# Reshaping a helical minibinder against an acylphosphatase-like domain

The target is an acylphosphatase-like domain-containing protein from Bacteroidota: MTTCSMITFHRATYDDGFGFACMQAAYKLGICGRMDYSPFQGVTILAEGEEDNLSAFIDWIIQHAGYINHFSNQQLNRQPFNYKEFDIYRHTA

The starting design is a 74-residue minibinder: MRRFVNNLAKEFEELLPSPEARAELRELIRNFLRRAREVARTKSSKEAEEEFRELIVELLDEVIELYREYKASQ

Predicted starting complex, target first:
């Protein structure tokens, strides 16, 4: 069963390549979705995949994001968005 | 596949506005697309999905290494 989560947090550093590493972790775990980043809103990840793999992806984020503020993980009670890939979308301030 | 590589290149260029790094990234993407086209030509759609995922993981290894190499030189 595909489950969906919305993961949000702020990071102090955004130029260390975390986005690329997070994409790779998603592809390794069969997770689809998107990362939306803005300097003032922080990181929002919409992630969907098999339940155990999604849990592993969230654990990966916690282990590799370094110092983060306002971490939230919310399982969404809805049908999957049916993303076919995992992408980064950067927003201006 | 085209949207994926375009978005990846856009994010890389935002983080690292270096013409030299951009040229190296384009070569990585060119090689990735060549390999992806071969998979699409020679594999069933089920096998191709798994192979594409593996190719994407490999590309991201190369992109991460390239990014860190240029950042370390600053």
């Amino acid at each position: 069963m595909t489950t969906c989560s919305m993961i949000t947090f702020h990071r102090a550093t955004y130029d260390d390549g975390f986005g690329f590493a997070c994409m790779q972790a998603a592809y390794k775990l069969g997770i689809c979705g998107r990362m939306d980043y803005s300097p003032f809103q922080g990181v929002t990840i919409l992630a969907e995949g098999e339940e155990d793999n999604l849990s592993a992806f969230i654990d990966w984020i916690i282990q590799h994001a370094g110092y983060i503020n306002h971490f939230s993980n919310q399982q969404l009670n809805r049908q999957p968005f049916n993303y076919k890939e995992f992408d980064i979308y950067r927003h201006t301030a | 596949m085209r949207r994926f590589v375009n978005n990846l290149a856009k994010e890389f260029e935002e983080l690292l506005p270096s013409p030299e790094a951009r040229a190296e990234l384009r070569e990585l993407i060119r090689n990735f697309l060549r390999r992806a086209r071969e998979v699409a030509r020679t594999k069933s759609s089920k096998e191709a999905e798994e192979e594409f995922r593996e190719l994407i993981v490999e590309l991201l290894d190369e992109v991460i290494e390239l990014y860190r190499e240029y950042k370390a030189s600053q």

The target offers a helical face (F20, A21, M23, Q24, Y27, K28), flanked by a loop (Y14 to G17) and a stretch of loop and strand (E85 to R90). The binder meets it with helices 1 and 3.

All structures and binding outcomes here are in silico predictions, not measurements. Each mutant is compared with the parent, the best design so far. Swaps always name binder residues.

## 1. V63F/Y67R

V63F/Y67R is predicted to diminish binding sharply. In the parent's helix 3, V63 touches target F20, while Y67 lies along the target's D15–G17 loop and F20, hydrogen bonding to the D15 backbone. The mutant has no reliable pose, so crowding by phenylalanine and loss of the tyrosine ring remain only possible causes.

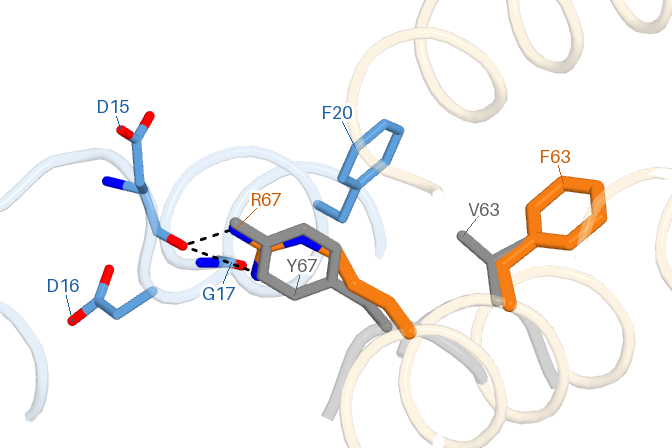
Y67R and V63F near target D15, D16, G17 and F20, with old side chains gray, new ones orange and target residues blue. Here and below, any dashes link polar atoms that lie close in one sampled model; only those that persist from model to model count as bonds in the text.

## 2. L8V/Y67H

L8V/Y67H outperforms the starting design in silico and becomes the parent. On helix 1, V8 still meets target F20 and M23. Binder H67 keeps the hydrogen bond to the target's D15 backbone but packs only against D16. Binder R3 and N7 gain contacts with target Y89 and D87, respectively. Smaller side chains may let the helices settle differently, though neither swap is tested alone.

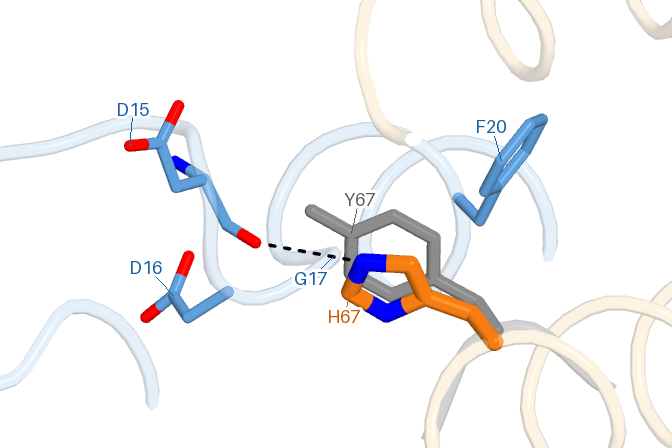
Y67H beside target D15, D16, G17 and F20.

## 3. R3Y/L60I

R3Y/L60I is a far poorer predicted binder. On helix 1, R3 forms a salt bridge with target D87 and a hydrogen bond with Y89; tyrosine makes no lasting contact, and binder N7 also lets go of the strand. On helix 3, I60 adds target F20 and Y27 to leucine's partners, M23 and Q24. Touching more residues evidently need not help.

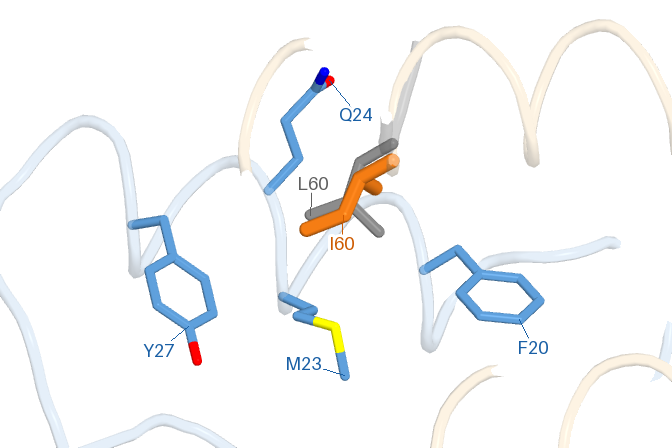
L60I among target F20, M23, Q24 and Y27.

## 4. R3Y/I56Y

With R3Y/I56Y, predicted binding is greatly reduced. No trustworthy pose emerges. The swaps remove binder R3's charge and put a bulky ring on helix 3, where I56 rests against target Y27. R3Y is shared with the previous mutant, making it a suspect.

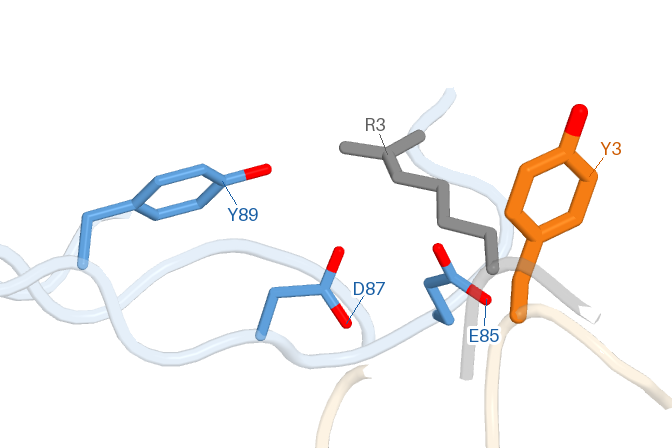
R3Y near target E85, D87 and Y89.

## 5. D61Q/K71E

D61Q/K71E leaves predicted binding essentially unchanged, so the parent stays. On helix 3, Q61 hydrogen bonds to target Q24 as aspartate does, suggesting that a neutral polar group suffices. Binder position 71 only grazes the target's acidic loop, which may explain why reversing its charge is tolerated.

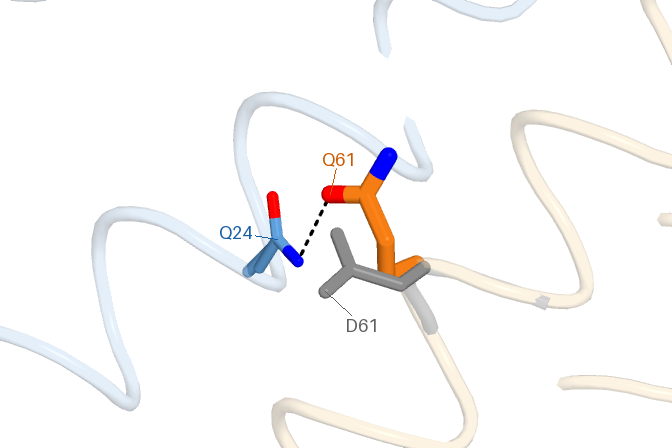
D61Q beside target Q24.

## 6. M1I/V57A

M1I/V57A is predicted to destabilize the complex severely. The binder's first residue only brushes target E85 in either form. On helix 3, A57 retains valine's backbone hydrogen bond to target Q24 and its contact with K28, but no longer packs against Q24. That lost filling is the likelier cause.

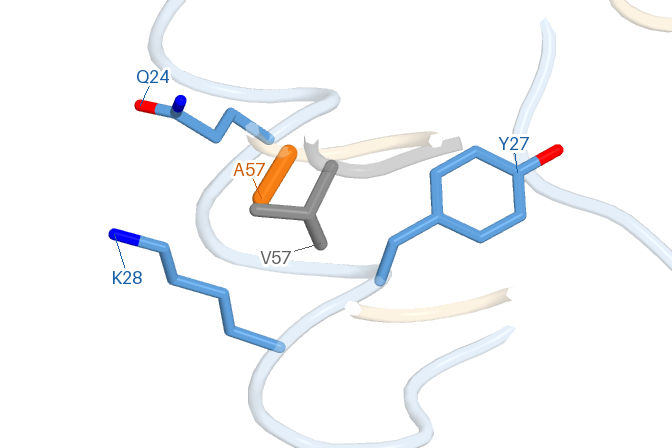
V57A facing target Q24, Y27 and K28.

## 7. E11I/V57E

E11I/V57E underperforms by a wide margin in silico. On helix 1, E11 packs against target F20 and I88 and forms a salt bridge with R90; isoleucine keeps only the packing. Binder E57 gains a salt bridge with target K28 but stops packing against Q24. The new ion pair apparently cannot offset the losses.

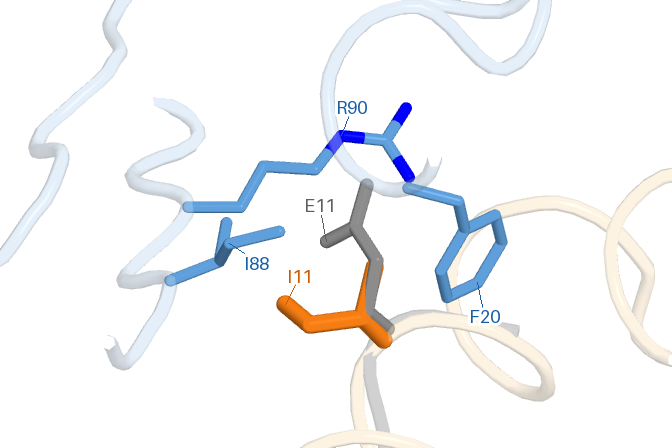
E11I near target F20, I88 and R90.

## 8. E11Y/L60A

Predicted binding falls steeply with E11Y/L60A. The mutant's placement is uncertain, so only the parent's contacts offer clues. Tyrosine lacks the charge that pairs binder E11 with target R90, and alanine could leave a hollow where binder L60 covers target M23 and Q24.

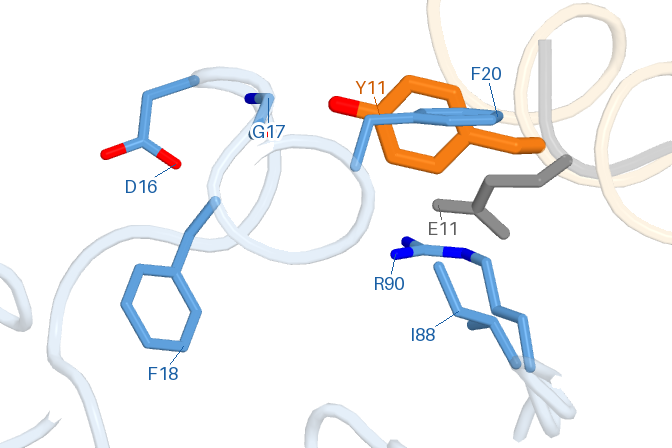
E11Y with target D16, G17, F18, F20, I88 and R90.

## 9. E11M/V57H

E11M/V57H is a much poorer predicted binder. It too lacks a dependable pose. Methionine cannot reproduce binder E11's salt bridge with target R90, and histidine's polar ring may fit badly where binder V57 nestles against target Q24 and K28.

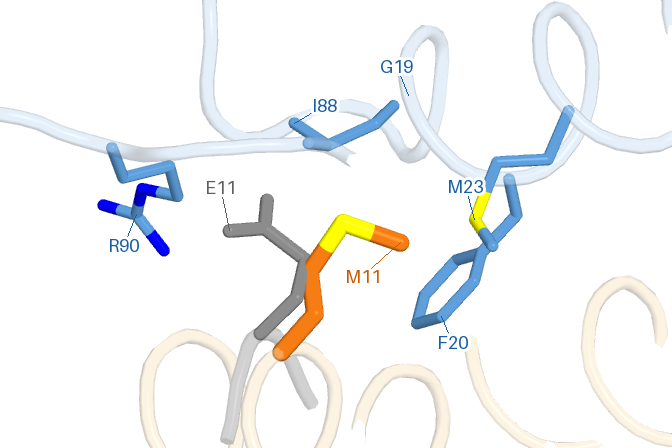
E11M with target G19, F20, M23, I88 and R90.

## 10. V8I/E14A

V8I/E14A performs on a par with the parent in silico and is not kept. On helix 1, I8 meets target F20 and M23 just as valine does, and A14 still touches target R90. Binder E14 makes no salt bridge in the parent, which may be why its charge seems dispensable.

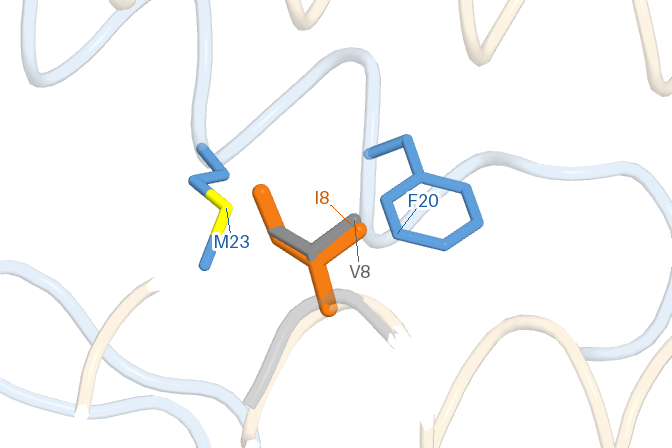
V8I against target F20 and M23.

## 11. L60R/D61E

L60R/D61E is predicted to diminish binding drastically. No credible pose results. Arginine would bring a long, charged side chain into binder L60's seat on target M23 and Q24, a plausible penalty. Lengthening binder D61, which hydrogen bonds to target Q24, seems milder because the similarly sized glutamine is tolerated.

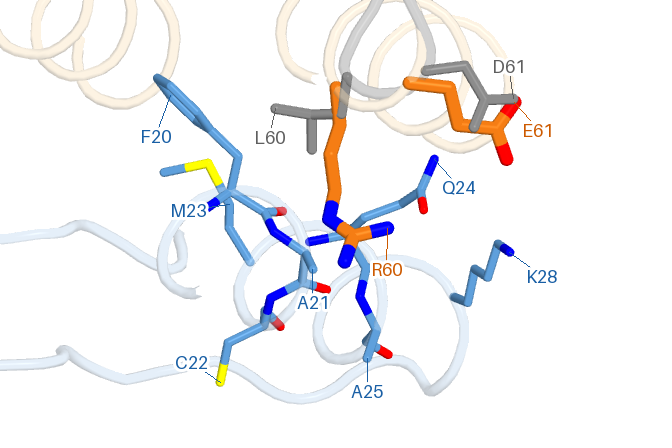
L60R and D61E, laid onto the parent's pose, with target F20 to A25 and K28.

## 12. R3K/I64V

R3K/I64V underperforms the parent in silico. Binder K3 forms salt bridges with target E85 and D87 but lacks arginine's hydrogen bond to Y89. On helix 3, the shorter V64 keeps target F20 and loses A21. Both swaps are conservative, yet each drops a contact that could matter.

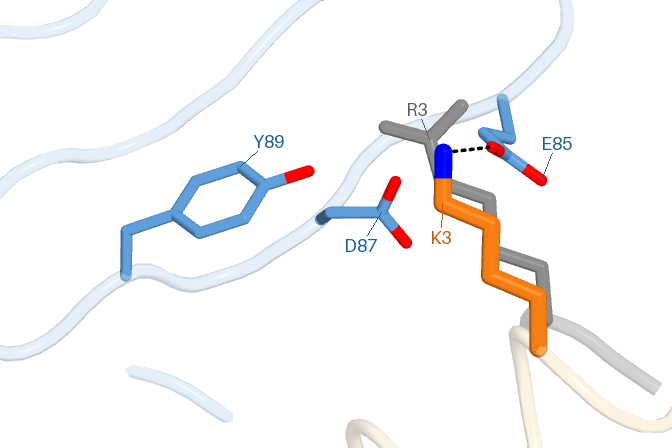
R3K near target E85, D87 and Y89.

## 13. R3E/L15A

R3E/L15A is predicted to destabilize the complex. Binder E3 gives up arginine's bonds and sits close to target E85, where like charges probably repel. On helix 1, L15 packs against target D15 and F20, whereas alanine hardly reaches the target. Either swap could contribute.

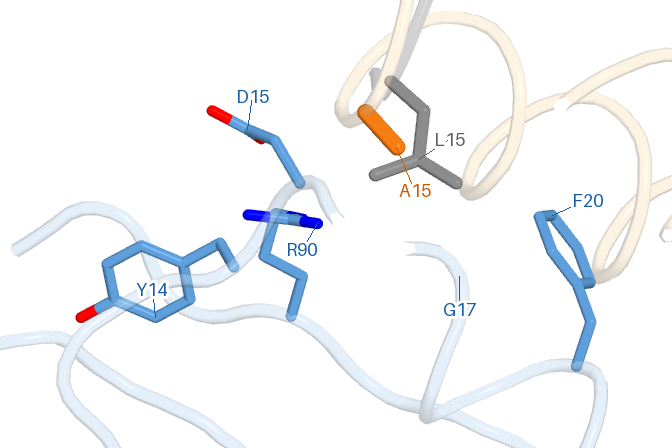
L15A near target Y14, D15, G17, F20 and R90.

## 14. R53V/K71R

For R53V/K71R, predicted binding is about the same, and the parent stands. On helix 3, valine keeps little of R53's contact with target Y27, while R71, like lysine, merely skims the target's acidic loop. Both positions appear peripheral.

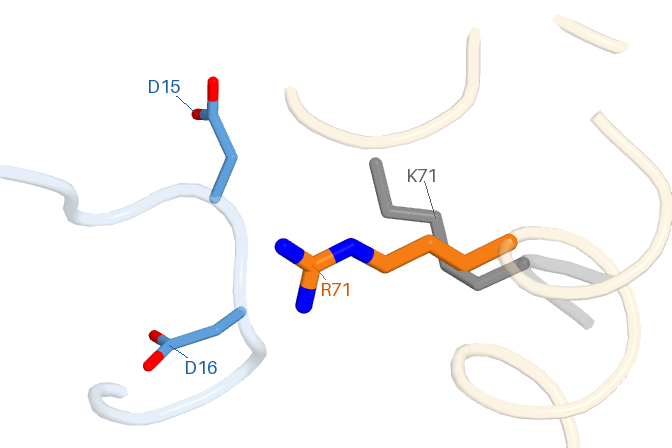
K71R near target D15 and D16.

## 15. R3G/F4T

R3G/F4T roughly matches the parent in silico and is not carried forward. Glycine sheds binder R3's bonds to target D87 and Y89. Next door, T4 loses phenylalanine's contact with target M23 but hydrogen bonds to Y27 and E85. These bonds may compensate; in this pairing, at least, the arginine is not essential.

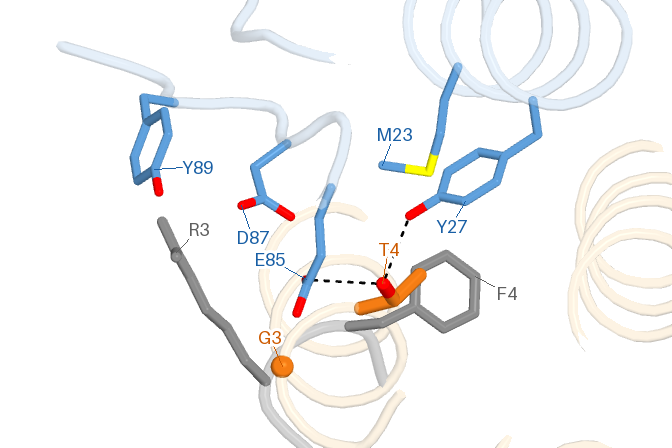
F4T and R3G with target M23, Y27, E85, D87 and Y89.

## 16. F4H/E11K

F4H/E11K greatly reduces predicted binding. Binder H4 hydrogen bonds to target Y27 but leaves M23. Binder K11 trades the salt bridge with target R90 for one with D87 and hydrogen bonds to the I88 backbone, while binder R3 loses its hold on the strand. Lysine may be competing with R3 for target D87.

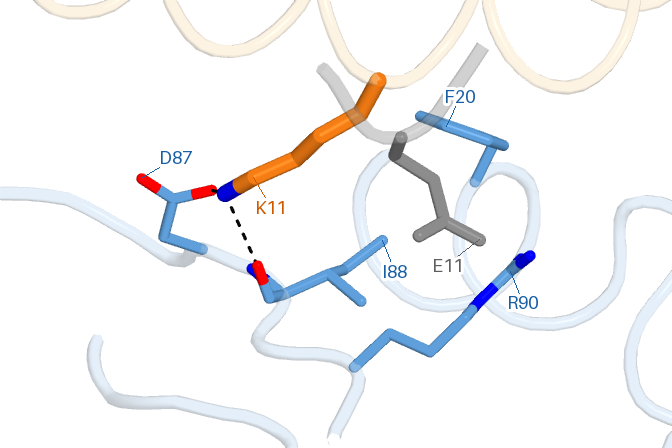
E11K with target F20, D87, I88 and R90.

## 17. L15E/I56K

L15E/I56K is predicted to boost binding and becomes the parent. Binder E15 gives up leucine's contact with target F20, but gains a salt bridge with R90 and a hydrogen bond to the G17 backbone. Binder K56 still lies against target Y27 and now pairs with E85, while binder L60 extends its packing to target F20 and Y27. Matching charges at both edges of the hydrophobic patch plausibly helps, though the two contributions cannot be separated.

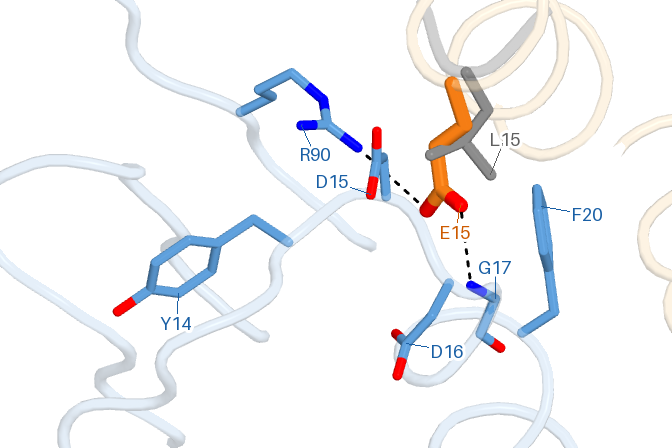
L15E with target Y14, D15, D16, G17, F20 and R90.

## 18. L28F/V57I

Predicted binding is effectively unchanged by L28F/V57I, so the parent is retained. Binder position 28, on helix 2, makes no persistent target contact with either residue. Binder I57 preserves valine's contacts with target Q24, Y27 and K28, suggesting that either branched hydrophobic side chain fits.

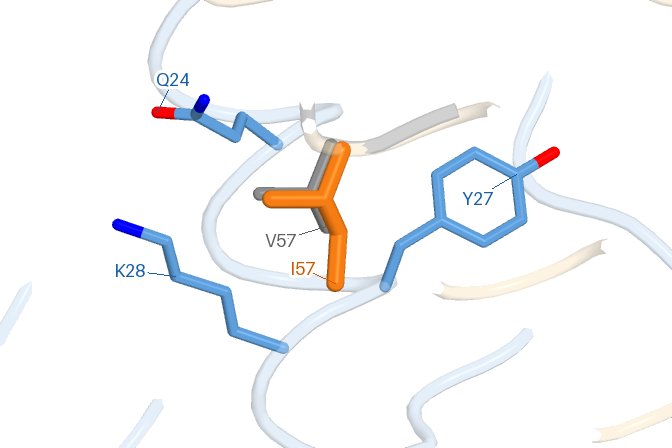
V57I facing target Q24, Y27 and K28.

## What the predictions favor

The best design carries L8V/L15E/I56K/Y67H and is a better predicted binder than the start: MRRFVNNVAKEFEEELPSPEARAELRELIRNFLRRAREVARTKSSKEAEEEFRELKVELLDEVIELHREYKASQ

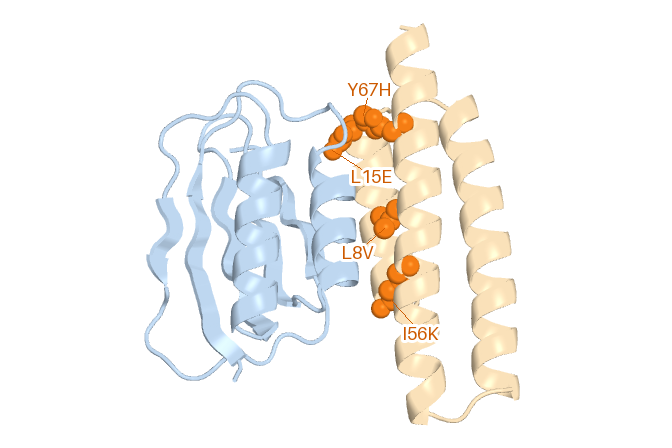
The final complex, with the target pale blue, the binder pale orange and side chains that differ from the start as orange spheres.

Because swaps come in pairs, preferences at single positions are inferences. At the center, the predictions favor hydrophobic cover for the target's helix, supplied by binder F4, V8, F12, V57, L60, V63 and I64. Position 57 suits valine or isoleucine, while mutants with alanine, glutamate or histidine there fare far worse. So does every mutant that replaces L60, even with isoleucine.

Around that core, the predictions favor complementary charge: binder E11 and E15 for target R90, K56 for target E85, and R3 for target D87. E11 looks especially worth keeping, since every mutant lacking it is a much poorer predicted binder. Position 3 accepts glycine alongside T4, but mutants with tyrosine, lysine or glutamate there underperform.

Polar side chains complete the interface, with binder H67 bonding to the target's D15 backbone, N7 to its I88 backbone, and D61 or Q61 to its Q24. Binder positions 14, 53 and 71 look permissive. The predictions argue against hollowing out the core, placing charge within it, or trading E11's salt bridge for contacts elsewhere.